# Designing a minibinder against an OsmC family peroxiredoxin

The target is an OsmC family peroxiredoxin from Actinomycetota.

Target sequence: MPNSKQFQYEVDVAWDGRRASTLASGDLPAILSGPPSDFPMGEPDRWSPEQLFLAGLASCTMISFLAHAEHKGVEVTGYSASIGGTVMRRVEDGRYAFVHVHQRPSVTVAAGQAERARELIGKAERDCFISASTTAEVQNDWEIAEA

Starting binder sequence: NRRRRRLSRLFGEAKFYARQLRRVRRILRKYGDQLSPAQIARLRRIAAQLARRIKALQRSIKDYDDVQAFLQLLNEIFADEPDEDSYYGAAYRR

Predicted complex (target, then binder):
Amino acid sequence: MPNSKQFQYEVDVAWDGRRASTLASGDLPAILSGPPSDFPMGEPDRWSPEQLFLAGLASCTMISFLAHAEHKGVEVTGYSASIGGTVMRRVEDGRYAFVHVHQRPSVTVAAGQAERARELIGKAERDCFISASTTAEVQNDWEIAEA
Amino acid sequence: NRRRRRLSRLFGEAKFYARQLRRVRRILRKYGDQLSPAQIARLRRIAAQLARRIKALQRSIKDYDDVQAFLQLLNEIFADEPDEDSYYGAAYRR
């Protein structure tokens, strides 16, 4: 049997005053973060934690789909997605959390490959580590077209 | 039509489960120090069952606007529960 693998990821957070922060990891471009601008102490022109969570989920979904497409010989010629989510008190314990996320991936593949691409969706959704790490109900509505 | 009737029944079930869940959580909140550990564990199991049923109903809804209405219903039912220790509660001053 193959040995299990584990991977470590690190991000540093530095306080910039008020509710603002700078996020860093190695040599990556820094990310400026703060509460949504419509919150008390909101920070304009910064990513909110909610947006960063959604961005991670959308990026993870795309990477998972592309990996499965490559493995199965499906040629992806375009990928975009919109993603949104609802934070409210969850029924499990009344704590605030994402309770629903709605993602709409739009994928273009080579002519003749749309049906094969649709067969990848289930595994792509299941293999996304970020999706597996959330208790939110994630609803994906895929659109797959041919070039 | 059949779709509207199914949705109406689904919302009715969710309302019933959510109100029961609110009642169980109120009992735990207000009377928890008068309950045995076994009674607390039993009430928490009942709450978990109710939450799972509500989540299953949510998962069966495919239309985005219907999901938003469903979540709004839940938010209204739980609106008067305490919210003093959350990021969102602190941010908006309940």

Every structure and outcome here is a computational prediction, and none has been tested by experiment.

## 1. Y88N

Is Y88N, in the binder's fourth helix, predicted to be affinity-enhancing, affinity-reducing or neutral?

Neutral, so the starting design remains the incumbent, the best design so far. The binder's Y88 rests against the target's F39, V87 and Y96 and hydrogen-bonds to its E50, whereas the smaller asparagine keeps no lasting contact. Losing so well-connected a ring looks costly, and the contacts do not explain why it is tolerated.

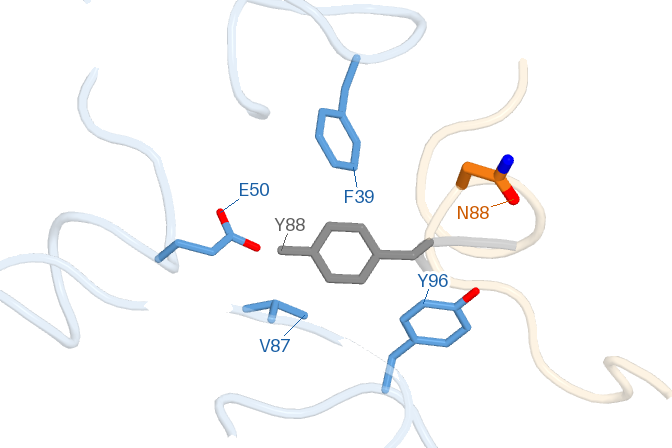
Y88N is shown with the old side chain in gray, the new one in orange, and the target's F39, E50, V87 and Y96 in blue. Each close-up shows one of several predicted models, with close polar atoms joined by dashes; the text follows the consensus of the predictions, so the two can differ.

## 2. L21Y and R25K

Judge the candidate with L21Y and R25K in the binder's first helix: does predicted binding drop?

Yes, it drops steeply, and neither change is kept. In the incumbent, L21 lies against the target's V91 and R25 hydrogen-bonds to that residue's backbone. With both changes, the binder can no longer be placed on the target with confidence. Tyrosine may be too bulky for the leucine's space, or lysine may be a poor substitute for arginine, but their effects cannot be separated.

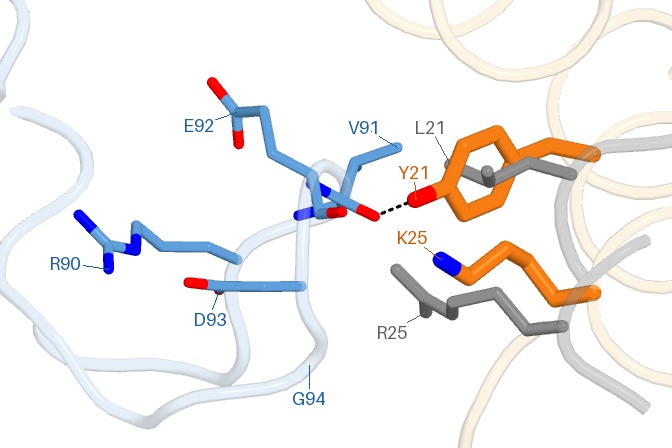
L21Y and R25K are shown with the target's R90, V91, E92, D93 and G94.

## 3. Q58H

Does Q58H, in the binder's second helix, weaken or strengthen modelled binding?

It strengthens it greatly, and this candidate becomes the incumbent. Q58 hydrogen-bonds to the backbone of the target's V99. H58 instead hydrogen-bonds to the target's H100 and packs against both H100 and E137, while the binder's Y64 also gains contact with H100. Histidine offers a flat ring with polar nitrogens, so it plausibly suits these target strands by supplying packing and a hydrogen bond together.

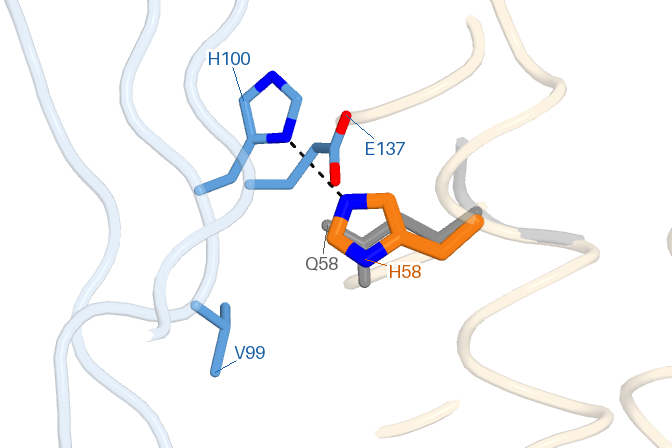
Q58H appears beside the target's V99, H100 and E137.

## 4. A51H

Can A51H, in the binder's second helix, be expected to benefit engagement of the target?

No, it is predicted to be highly detrimental, and alanine stays. A51 sets its methyl group against the target's V91, and histidine touches both V91 and E92. The wider contact does not help, probably because a ring crowds a place where the target loop comes close to the helix.

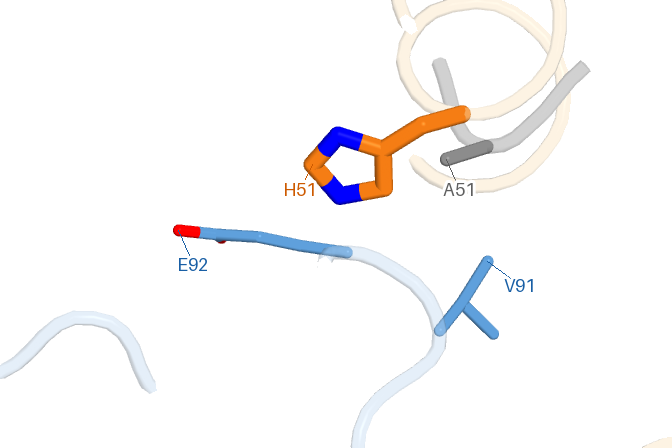
A51H is drawn with the target's V91 and E92.

## 5. R59L

How should R59L, in the binder's second helix, be classified: as enhancing predicted affinity, reducing it, or neutral?

As reducing it, so the incumbent stands. Both arginine and leucine lie against the target's E137, but with leucine the binder's K55 stops packing against the target's E92. A likely reason for the decline is that a purely hydrocarbon side chain is a poor neighbor for the negative charge of E137.

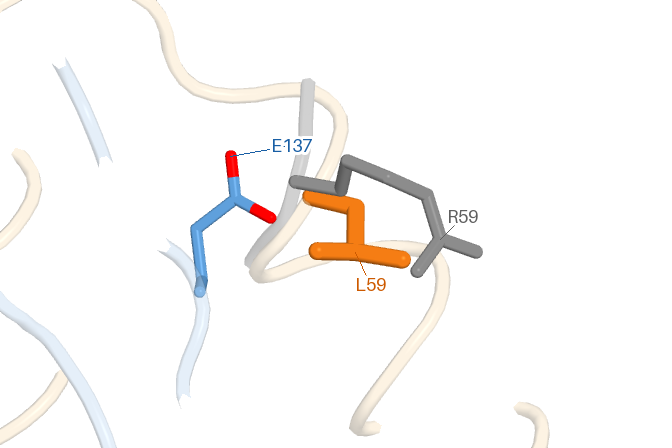
R59L is shown next to the target's E137.

## 6. R59Q

Judge R59Q, at the same binder position: does computed binding drop?

No, it holds steady, and the incumbent keeps R59. Glutamine retains the contact with the target's E137. The binder's K55 again loses its packing on the target's E92, so that loss alone is unlikely to explain the leucine result. Together, these candidates suggest that position 59 needs polarity more than it needs a positive charge.

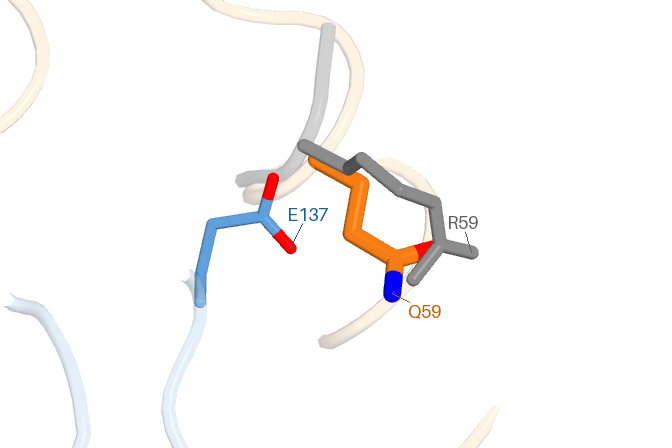
R59Q is shown next to the target's E137.

## 7. K55Y

Is K55Y, in the binder's second helix, predicted to weaken or strengthen binding?

To weaken it severely, and the change is discarded. K55 lies along the target's V91 and E92 and forms a salt bridge with E92, while tyrosine finds no stable contact. Lysine seems well matched to this loop because its flexible carbon chain can cover the valine while its charged tip meets the glutamate. A rigid, uncharged ring does neither here.

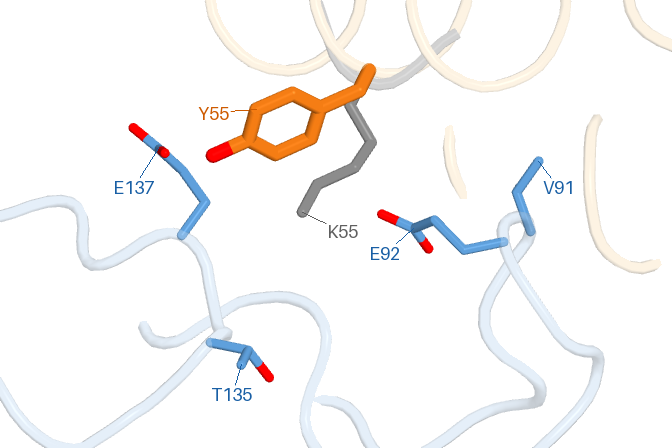
K55Y appears with the target's V91, E92, T135 and E137.

## 8. K62M

Can K62M, in the loop after the binder's second helix, be regarded as beneficial for predicted engagement?

Yes, it is beneficial, and it joins Q58H in the incumbent. K62 uses its backbone to hydrogen-bond to the target's Q139, whereas M62 packs against the target's H100 and Q139. Nearby, the binder's K55 gains a hydrogen bond to the backbone of the target's T135 and a salt bridge with E137, and the binder's Y64 leaves the target's H100 and H102. Methionine's flexible, uncharged chain may settle onto this surface more readily than lysine, though the neighboring rearrangement could also contribute.

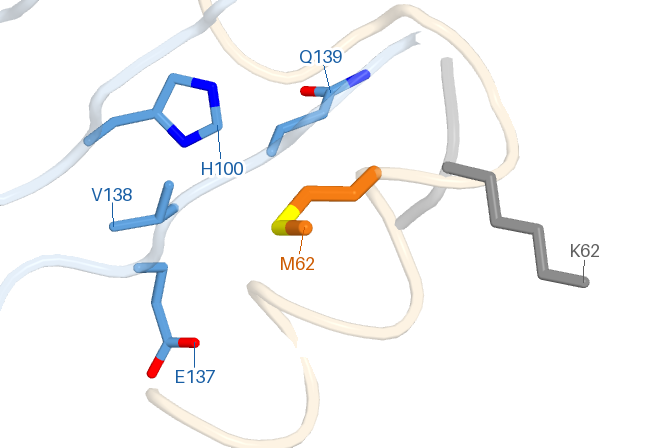
K62M is drawn with the target's H100, E137, V138 and Q139.

## 9. M62H

Is M62H, at that same binder loop position, computed to enhance affinity, reduce it, or leave it unchanged?

To reduce it, so methionine stays. Histidine gives up the packing on the target's H100 and Q139 and, like the original lysine, makes only a backbone hydrogen bond to Q139. The binder's K55 loses its links to the target's T135 and E137, and the binder's Y64 returns to H100 and H102. Farther away, the binder's N75 gains contact with the target's M88, and the binder's Y92 loses the target's Y96. Position 62 appears to prefer a pliable nonpolar chain to either polar residue.

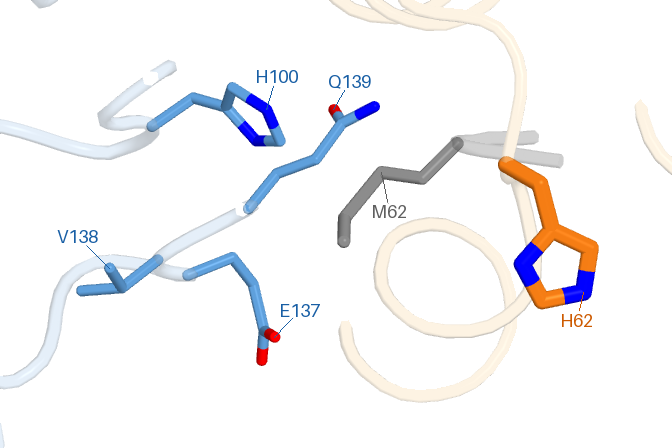
M62H is drawn with the target's H100, E137, V138 and Q139.

## 10. R25Y

Judge R25Y, in the binder's first helix: is binding expected to drop?

Yes, predicted binding drops, and the change is not kept. Arginine hydrogen-bonds to the backbone of the target's V91, and tyrosine to the backbones of both V91 and E92, so the local contacts do not explain the decline.

There is also a shift along the target's strands: the binder's K55 releases T135 and E137, its M62 leaves H100, and its Y64 settles on H100 and H102. This resembles the response to M62H and may have little to do with tyrosine itself.

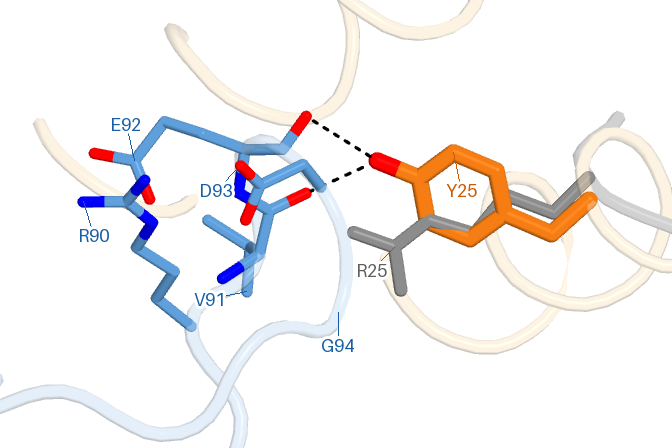
R25Y appears beside the target's R90, V91, E92, D93 and G94.

## 11. P82V

Does P82V, in the loop between the binder's third and fourth helices, weaken or strengthen predicted binding?

It weakens it, and proline is retained. The backbone of P82 hydrogen-bonds to the target's R89, which valine only grazes. The same shift of the binder's K55, M62 and Y64 recurs. Because proline's ring restricts the backbone, it may hold this loop in a shape that presents the hydrogen bond.

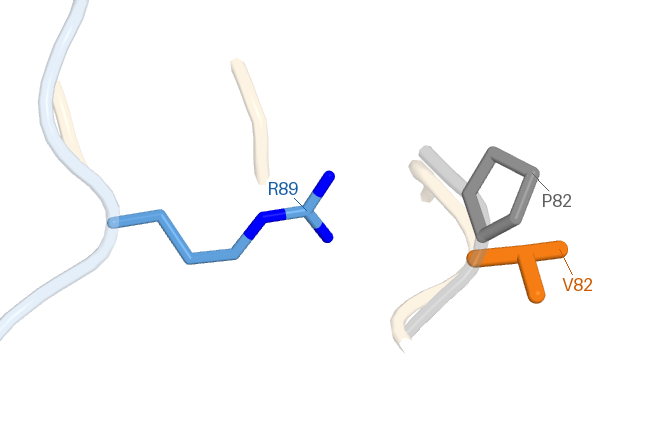
P82V is shown with the target's R89.

## 12. H58F and Y88V

Can H58F and Y88V, in the binder's second and fourth helices, together be regarded as beneficial for modelled engagement?

No, they are strongly detrimental, and both are dropped. F58 still packs against the target's H100 and E137 but cannot make histidine's hydrogen bond to H100. V88 keeps contact with the target's Y96 while losing F39, V87 and E50, including the hydrogen bond to E50. The binder's K55, M62 and Y64 shift as before.

The earlier tolerance of Y88N casts suspicion on the lost hydrogen bond at position 58. However, that was a different substitution in a different background, so neither change here can be singled out.

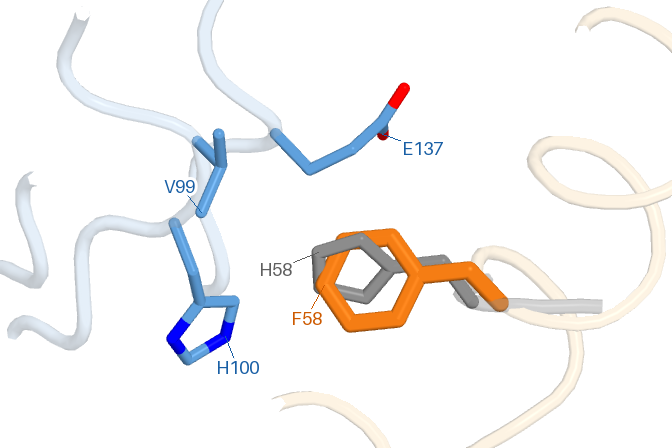
H58F appears with the target's V99, H100 and E137.

## 13. I54Q

Does I54Q, in the binder's second helix, count as affinity-enhancing, affinity-reducing or neutral in the prediction?

It is predicted to be affinity-reducing, so isoleucine stays. Both side chains touch the target's V91, and the shift of the binder's K55, M62 and Y64 appears again. A valine side chain offers glutamine's amide no hydrogen-bonding partner, which probably makes the nonpolar isoleucine the better match.

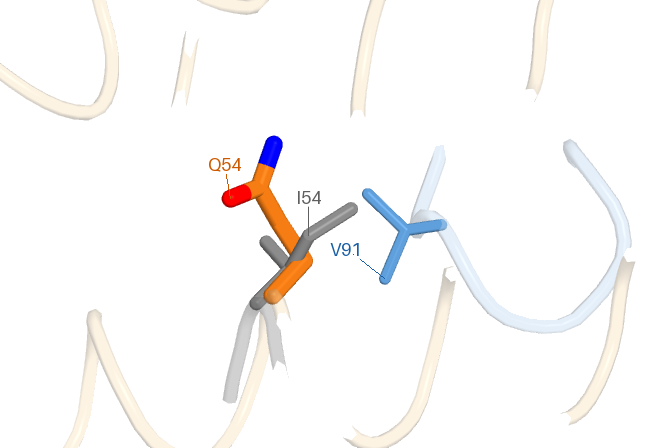
I54Q is drawn beside the target's V91.

## 14. R25A and F78W

Judge the candidate with R25A in the binder's first helix and F78W in its third: does predicted binding drop?

No, it climbs, and both changes enter the incumbent. A25 gives up arginine's hydrogen bond to the backbone of the target's V91 and makes no lasting contact. Where F78 only brushes the target's R89 and V91, W78 packs against R89, V91, D93 and G94 and hydrogen-bonds to the backbone of R90. The binder's I77 also comes to rest on V91.

Tryptophan's larger ring and NH donor offer a plausible explanation, but alanine may help by making room, and neither change is tested alone. The familiar shift of the binder's K55, M62 and Y64 accompanies this improvement too, so it is not in itself a sign of a poorer design.

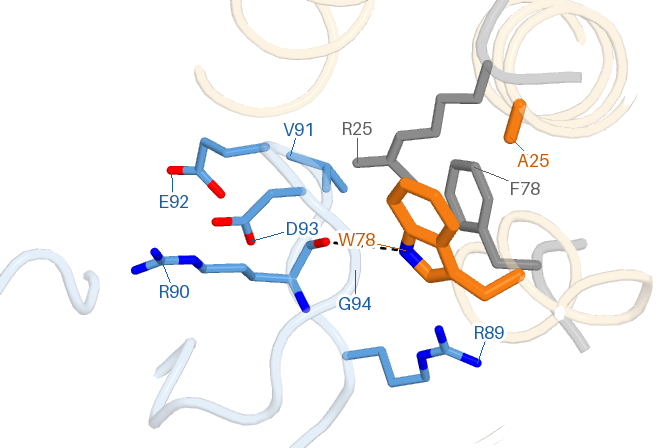
F78W and R25A are shown with the target's R89, R90, V91, E92, D93 and G94.

## 15. P82V

With A25 and W78 now in the binder, does the loop change P82V weaken or strengthen computed binding?

It weakens it again, and the incumbent stands. Valine once more trades the backbone hydrogen bond to the target's R89 for a glancing contact, and the binder's I77 and W78 both lose their packing on the target's V91. A new salt bridge from the binder's D83 to R89 evidently does not compensate. A decline in both backgrounds supports the idea that proline organizes this loop.

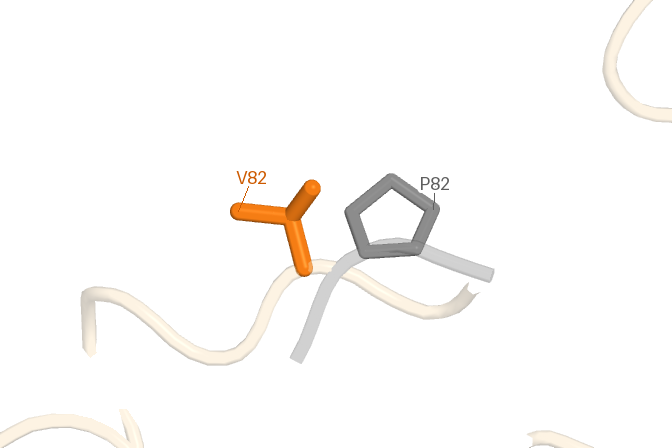
P82V is shown in close-up, with no target residue near enough to be drawn.

## 16. R59I

Can R59I, in the binder's second helix, be expected to benefit engagement of the target?

No, it is predicted to be detrimental, and arginine remains. Isoleucine still touches the target's E137. Elsewhere, the binder's P82 loses its backbone hydrogen bond to the target's R89, and the binder's Y87 loses its packing and hydrogen bond with the target's E50. The route to these remote losses is unclear, but the outcome fits the inference that E137 prefers a polar neighbor: arginine and glutamine serve about equally, while leucine and isoleucine fall behind.

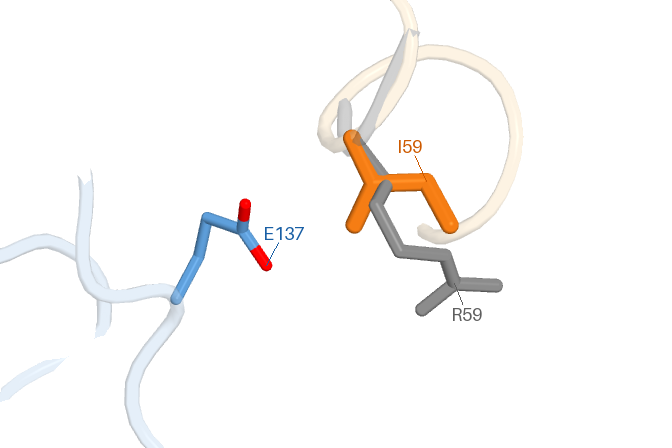
R59I appears next to the target's E137.

## 17. D63N

Should D63N, in the loop before the binder's third helix, be classified as raising predicted affinity, lowering it, or neutral?

As neutral, and the incumbent keeps D63. Aspartate and asparagine both only skim the target's Q139, so the charge probably matters little here. The binder's Y87 again loses its contacts with the target's E50, which suggests that this loss alone does not account for the R59I result.

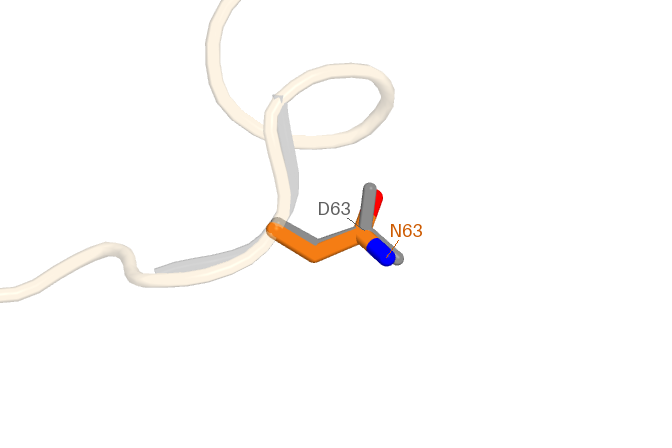
D63N is shown in close-up, with no target residue close enough to appear.

## 18. E84S

Judge E84S, in the loop before the binder's fourth helix: does modelled binding drop?

No, it holds steady, and the change is not adopted. E84 lies against the target's Y96, which the shorter serine scarcely reaches. That packing appears to contribute little.

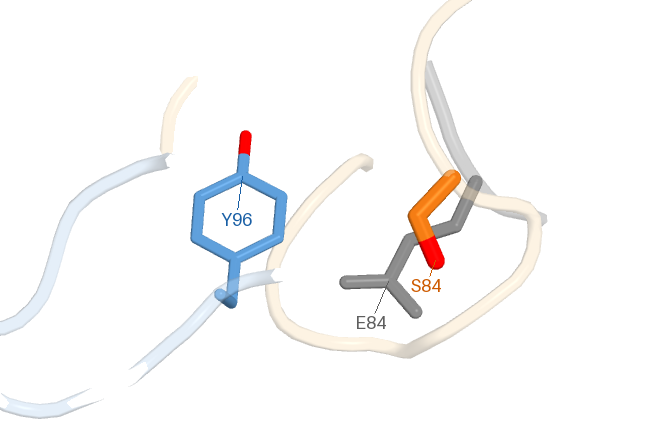
E84S is drawn with the target's Y96.

## The final design and what the target wants

The best design overall is candidate 14, which carries R25A, Q58H, K62M and F78W. It is predicted to be far better than the starting design, and its interface is modelled with confidence.

Final binder sequence: NRRRRRLSRLFGEAKFYARQLRRVARILRKYGDQLSPAQIARLRRIAAQLARRIKALHRSIMDYDDVQAFLQLLNEIWADEPDEDSYYGAAYRR

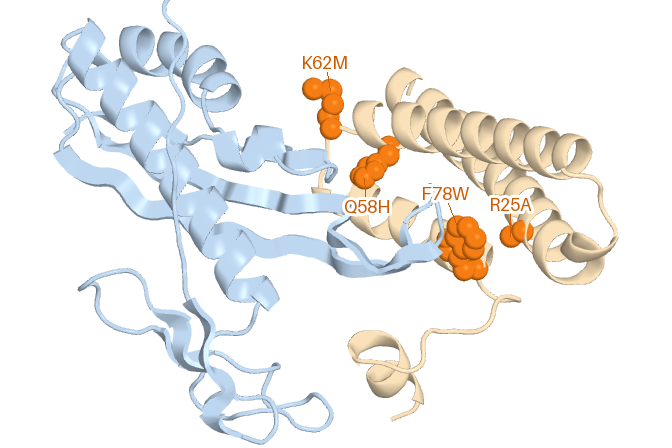
The whole final complex is shown with the target in pale blue, the binder in pale orange, and the side chains that differ from the start as orange spheres.

Around the target's V91 and E92, the predictions favor a close nonpolar fit with a well-placed positive charge. On the binder, that means a small residue at 51, a hydrophobic one at 54 and lysine at 55, with L21 also resting on V91. They favor tryptophan at 78 paired with alanine at 25, and proline at 82, whose backbone meets the target's R89.

Along the target strands bearing H100, E137 and Q139, the predictions favor histidine at binder position 58, where it both packs and hydrogen-bonds, a polar side chain at 59 and methionine at 62. The reason for the last is uncertain, since M62 keeps only a backbone hydrogen bond to Q139 in the final design. The binder's Y64, V67 and L71 also cover the target's strands, and its fourth helix meets the target's F39, E50 and Y96. Of these binder residues only Y88 is varied, and Y88N, like D63N and E84S in the loops, makes little predicted difference.

The predictions argue against rings at binder positions 51 and 55, leucine or isoleucine at 59, glutamine at 54, histidine at 62, tyrosine at 25 and valine at 82. They also disfavor L21Y with R25K, and H58F with Y88V. Across the interface, they favor side chains whose size and polarity suit their neighbors over those that merely touch more of the target.